The target was the small ribosomal subunit protein bS6 from Caminibacter mediatlanticus.

Target sequence: MSLRHYETMVIVKPTLTDEEKEAIIDNIKKVISDFKGEVVAVDNIGVRELAYPIEKFERGHYYIIYYKAPAEAVIELERQLRYNEEVLRFMTVKYETKKDIKRWEEMAKNV

Starting binder sequence: GEDEDEEVTLEELWELLPDDPEYSKNTFETLVQAVKVLPPERQKRWLRLAKRNIREYRAELAR

All structures and changes in binding described here were computed, and none was measured.

## Variant 1: position 42

The first mutation was R to F at position 42, in the binder's third helix, where the arginine formed a salt bridge with target D43 and a hydrogen bond with target Y66. It was predicted to be tolerated, with no real gain, and was not kept. The phenylalanine lay against target I64, and binder V37 and L38 found new nonpolar neighbours. The added hydrophobic contact may have roughly repaid the loss of the polar interactions.

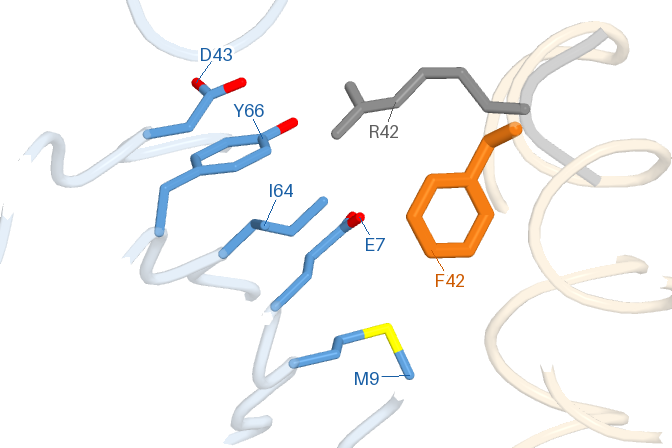
R to F at binder position 42 near target D43, I64 and Y66, with the old side chain in gray, the new one in orange and target residues in blue. Dashes in these pictures mark polar contacts in a single prediction; the discussion ignores those that don't recur across predictions.

## Variant 2: position 37

Binder V37, at the end of the second helix, rested against target R48 and Y62. With V to D at position 37, predicted binding was weaker than for the starting design. The aspartate only grazed target R48 and E49 and made no salt bridge with the arginine. A short, charged side chain was probably a poor substitute where the target offered an aromatic ring and the aliphatic stem of an arginine.

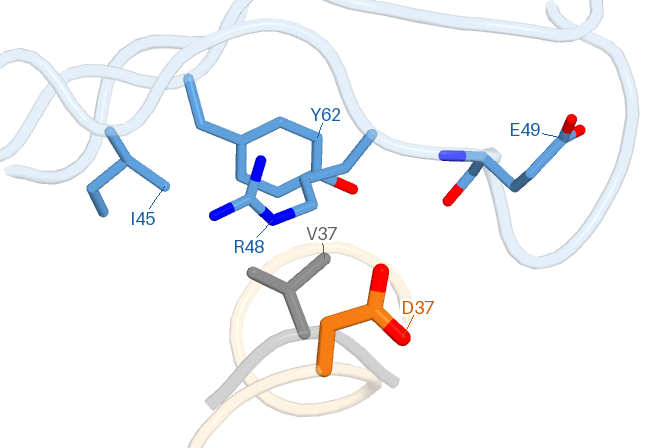
V to D at binder position 37, with target I45, R48, E49 and Y62.

## Variant 3: position 31

The mutation L to R at position 31 replaced a second-helix leucine that touched target M91. This variant underperformed the starting design in silico by a wide margin. The arginine still reached M91, but its neighbours were disturbed: binder E29 lost its salt bridge to target R89, and binder T30 and V32 lost contact with target M91 and Y52, respectively. A charge beside the methionine likely unsettled the seating of the helix, at a cost that new contacts elsewhere did not cover.

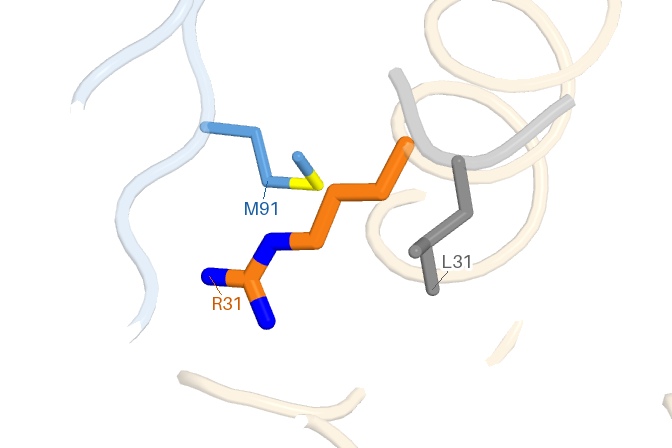
L to R at binder position 31, beside target M91.

## Variant 4: position 36

Late in the second helix, binder K36 lay along target E49, L50 and A51. The predicted effect of K to R at position 36 was neutral, so the lysine stayed. The arginine touched only A51, which suggests that the contacts with the other two target residues contributed little at this position.

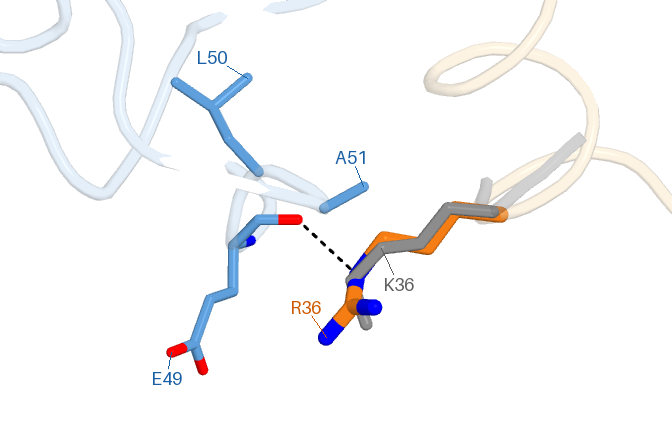
K to R at binder position 36, with target E49, L50 and A51.

## Variant 5: position 56

In the third helix, E to Q at position 56 removed a charge that paired with target K94 but also sat close to the like charge of target E96. Predicted binding was essentially unchanged, and the mutation was set aside. The glutamine hydrogen-bonded to E96 and gave up the salt bridge. Losing an attraction and relieving a repulsion plausibly cancelled out.

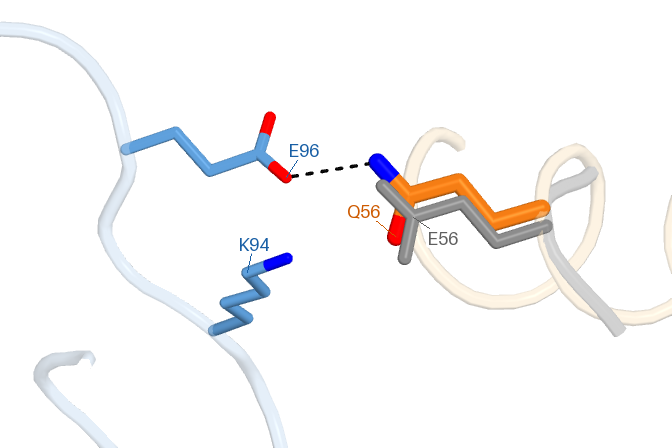
E to Q at binder position 56, with target K94 and E96.

## Variant 6: position 53

Binder N53, also in the third helix, made a hydrogen bond to the backbone of target T92. Lengthening it, with N to Q at position 53, was predicted to be tolerated but did not displace the starting design. The glutamine lost that bond and leaned on target V93 instead, apparently an even exchange.

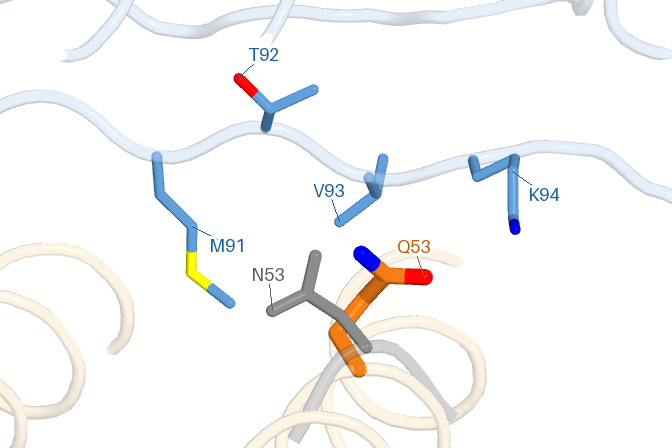
N to Q at binder position 53, alongside target M91, T92, V93 and K94.

## Variant 7: position 37

The mutation V to Y at position 37 put an aromatic ring where the valine had met target R48 and Y62. In silico it performed on a par with the starting design, which remained the best design so far. The tyrosine kept R48 and reached target I45, but no longer touched Y62. The site seemed to have room for a large, uncharged side chain, although this one merely traded partners.

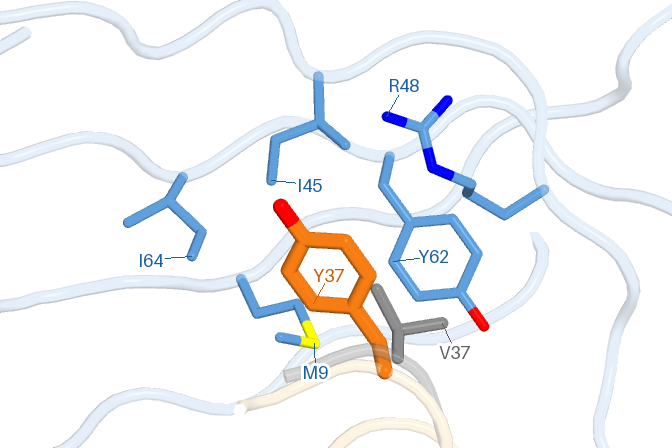
V to Y at binder position 37, among target M9, I45, R48, Y62 and I64.

## Variant 8: position 37

With V to I at position 37, the side chain facing target R48 and Y62 grew by a single carbon. This variant outperformed the starting design in silico and became the best design so far. The isoleucine held both contacts and added target I45, although binder R42 lost its salt bridge to target D43. Keeping the branched shape of valine probably let it fill more of the nonpolar patch without abandoning Y62, as tyrosine had.

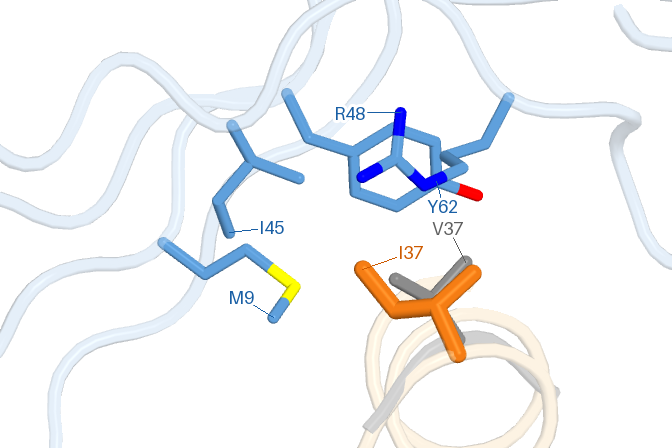
V to I at binder position 37, with target M9, I45, R48 and Y62.

## Variant 9: position 26

On the design now carrying I37, N to F at position 26 replaced a second-helix asparagine that touched target F90 and hydrogen-bonded to its backbone. Predicted binding stayed about level, and the asparagine was retained. The ring could not make the hydrogen bond but lay against target R89 and F90, while binder Q33 gained contacts further along the helix. These gains may have offset the lost bond and the contacts shed by binder T27 and E29.

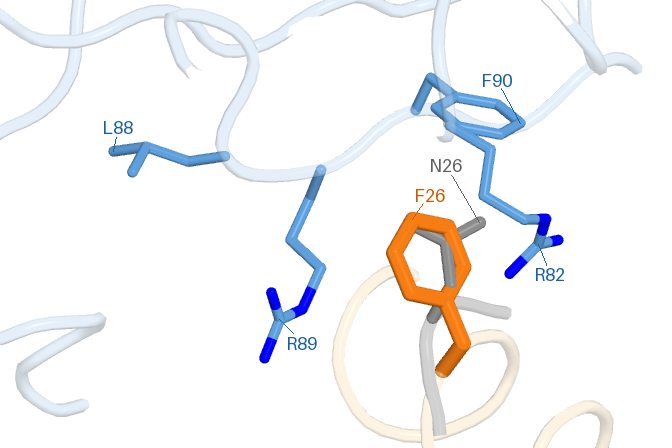
N to F at binder position 26, near target R82, L88, R89 and F90.

## Variant 10: position 49

From the third helix, binder L49 contacted target V93 and Y95. The isomeric swap L to I at position 49 had a neutral predicted effect and was not adopted. The isoleucine kept only Y95. Nearby, binder R52 and E56 lost salt bridges to target E96 and K94, and binder N53 moved its hydrogen bond to the backbone of target K94. This stretch of helix appeared able to rearrange at little cost.

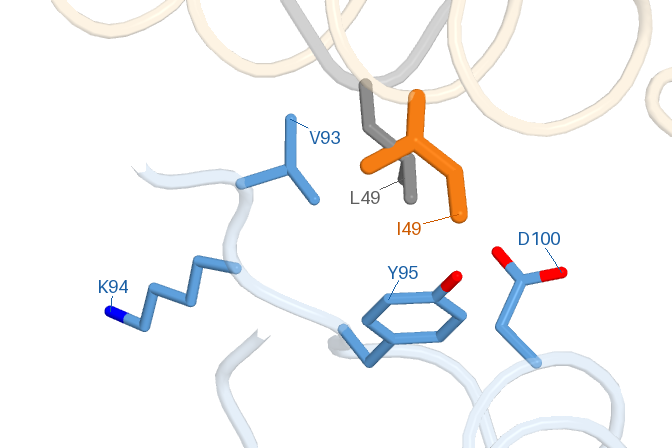
L to I at binder position 49, with target V93, K94, Y95 and D100.

## Variant 11: position 33

Binder Q33, in the second helix, nestled among target I11, L50, A51 and Y62, with hydrogen bonds to Y62 and the backbone of A51. The mutation Q to L at position 33 was predicted to impair binding relative to the best design so far. Leucine actually touched a broader area, including target Y52, I54 and R89, and its backbone bonded to Y62, but the side-chain hydrogen bonds were gone. The likely lesson is that this pocket needed a polar partner as well as a snug fit.

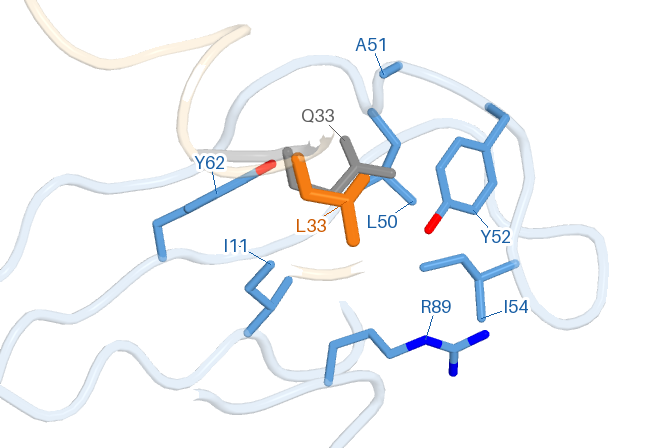
Q to L at binder position 33, among target I11, L50, A51, Y52, I54, Y62 and R89.

## Variant 12: position 50

The mutation A to G at position 50 removed a methyl group in the binder's third helix that touched target M91. The predicted effect was positive, and G50 joined I37 in the best design so far. The glycine made only glancing contact with target M91 and V93, while binder E22 and N26 picked up contacts with target R82 and R89, respectively. Glycine usually costs helix stability, and the local contacts did not explain the gain. Possibly the extra room let the binder settle differently on the target.

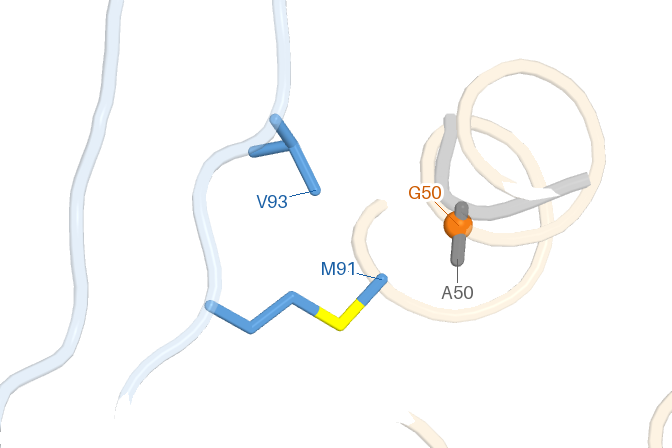
A to G at binder position 50, near target M91 and V93.

## Variant 13: position 30

In the second helix, binder T30 sat against target M9, F90 and M91 and hydrogen-bonded to the F90 backbone. After T to V at position 30, which exchanged a hydroxyl for a methyl, predicted binding was weaker than for the best design so far. Valine preserved the packing and even added target R89, but could not make the hydrogen bond. Since the two side chains are so alike in shape, that bond was the probable difference.

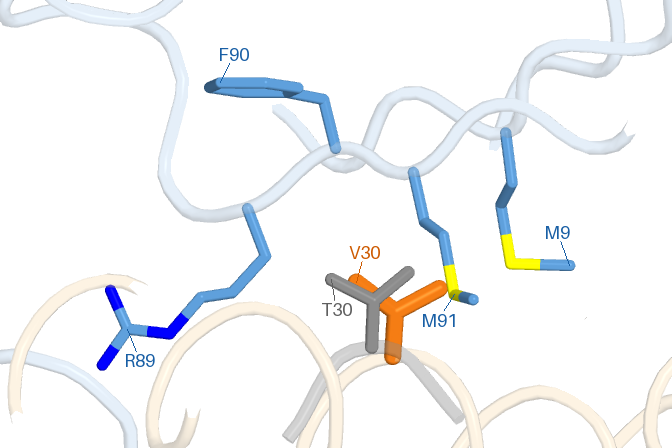
T to V at binder position 30, with target M9, R89, F90 and M91.

## Variant 14: position 37

The mutation I to T at position 37 replaced the isoleucine that spanned target I45, R48 and Y62. It was predicted to be damaging, so isoleucine stayed. Threonine reached only Y62, and binder K36 lost contact with target E49. Branching alone was evidently not enough: taken with the earlier variants here, the result pointed to a need for nonpolar bulk.

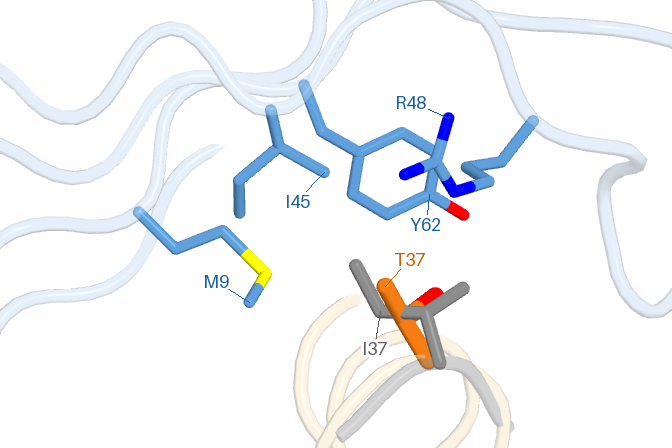
I to T at binder position 37, with target M9, I45, R48 and Y62.

## Variant 15: position 4

In the binder's N-terminal loop, E4 hydrogen-bonded to target T97, touched target K99 and lay near the like charge of target D100. The mutation E to H at position 4 made no appreciable difference in silico and was not carried forward. The histidine had no lasting contact with the target, so this peripheral position probably contributed little on balance.

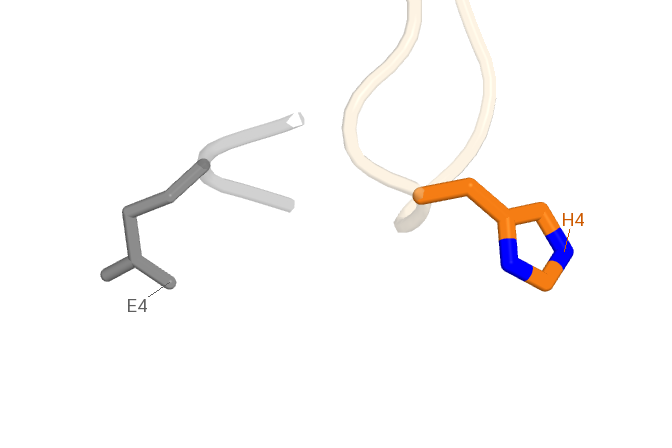
E to H at binder position 4, with the old binder overlaid on the new pose and no target residue near enough to draw.

## Variant 16: position 34

The methyl group of binder A34, in the second helix, met target M9. The variant with A to S at position 34 underperformed the best design so far in silico. Serine still touched M9, while neighbouring binder Q33 exchanged its hydrogen bond to target Y62 for one to the backbone of target Y52. A hydroxyl pressed against methionine may have paid for shedding water without finding a partner on the target.

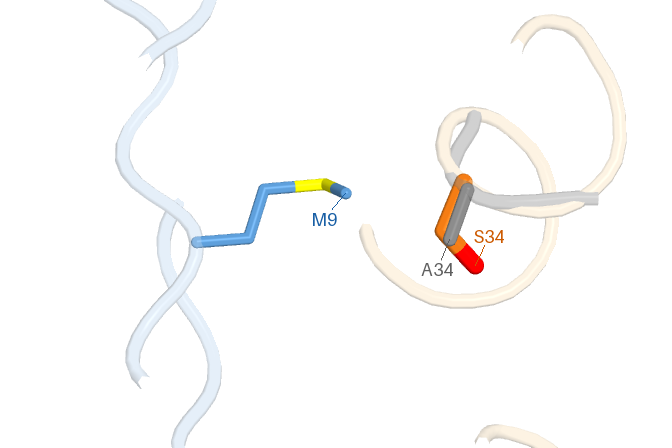
A to S at binder position 34, beside target M9.

## Variant 17: position 26

By this stage binder N26 touched both target R89 and F90 and still bonded to the F90 backbone. The mutation N to Q at position 26 had a negative predicted effect and was dropped. Glutamine made the same contacts, so these did not explain the result. Binder E22 did lose touch with target R82, and a longer, more flexible side chain might cost more to hold in place.

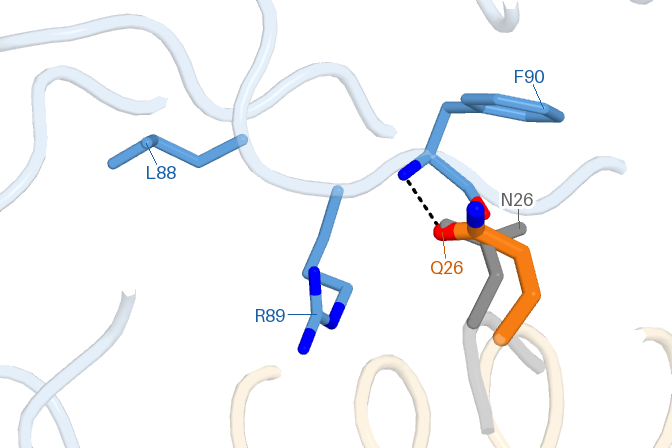
N to Q at binder position 26, with target L88, R89 and F90.

## Variant 18: position 29

Binder E29, in the second helix, lay against target Y52 and R89 and formed a salt bridge with the arginine. Shortening it, with E to D at position 29, was predicted to improve binding over the best design so far, and the mutation was kept. Aspartate preserved those interactions and added a hydrogen bond to Y52. Elsewhere, binder Q33 gained contact with target I54, while binder I37 and R45 lost target I45 and M107, respectively. The shorter side chain probably placed its carboxylate where it could serve both the tyrosine and the arginine.

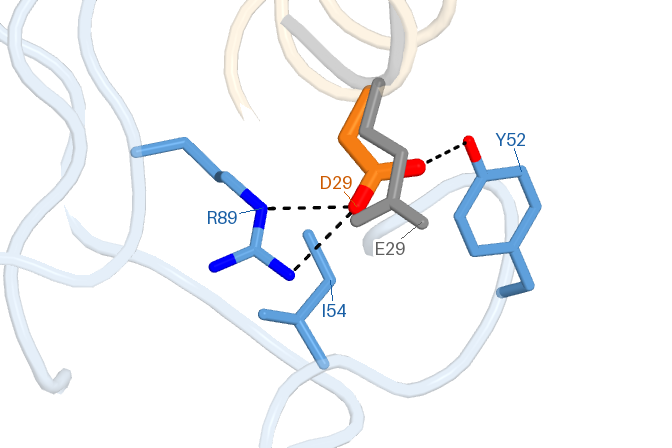
E to D at binder position 29, with target Y52, I54 and R89.

## The final design

The best design overall combined V to I at position 37, A to G at position 50 and E to D at position 29. Its predicted binding was much stronger than that of the starting design, and its interface was modelled with confidence.

Final binder sequence: GEDEDEEVTLEELWELLPDDPEYSKNTFDTLVQAVKILPPERQKRWLRLGKRNIREYRAELAR

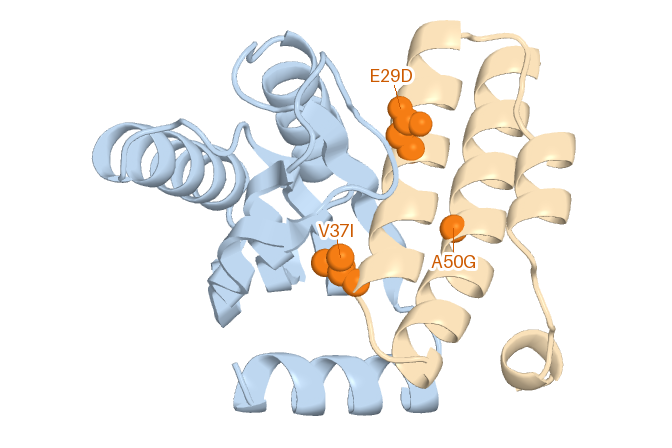
The whole final complex, with the target in pale blue, the binder in pale orange and the side chains that differ from the start as orange spheres.

## What this target wants from a binder

The predictions favored a binder anchored by its second helix, with precisely placed polar groups. These were a threonine at position 30 bonding to the backbone of target F90, a glutamine at 33 bonding to the backbone of target A51, and an aspartate at 29 engaging target Y52 and R89. Hydrophobic replacements at 30 and 33 weakened predicted binding despite wider contact. At binder position 26, asparagine or phenylalanine served, whereas glutamine was disfavored.

Around those bonds, the predictions favored nonpolar side chains: leucine at 31 against target M91, alanine at 34 against target M9, and isoleucine at 37 against target R48 and Y62. In the third helix, glycine was preferred to alanine at 50, for uncertain reasons. Binder W46 covered target M9, M91 and V93 but was never varied, and binder positions 4, 36, 42, 49, 53 and 56 each tolerated the one substitution tried. By these predictions, a designer should avoid stripping the hydrogen-bonding groups from 30 and 33, and avoid putting charged or small polar residues at the nonpolar positions, above all an arginine at 31.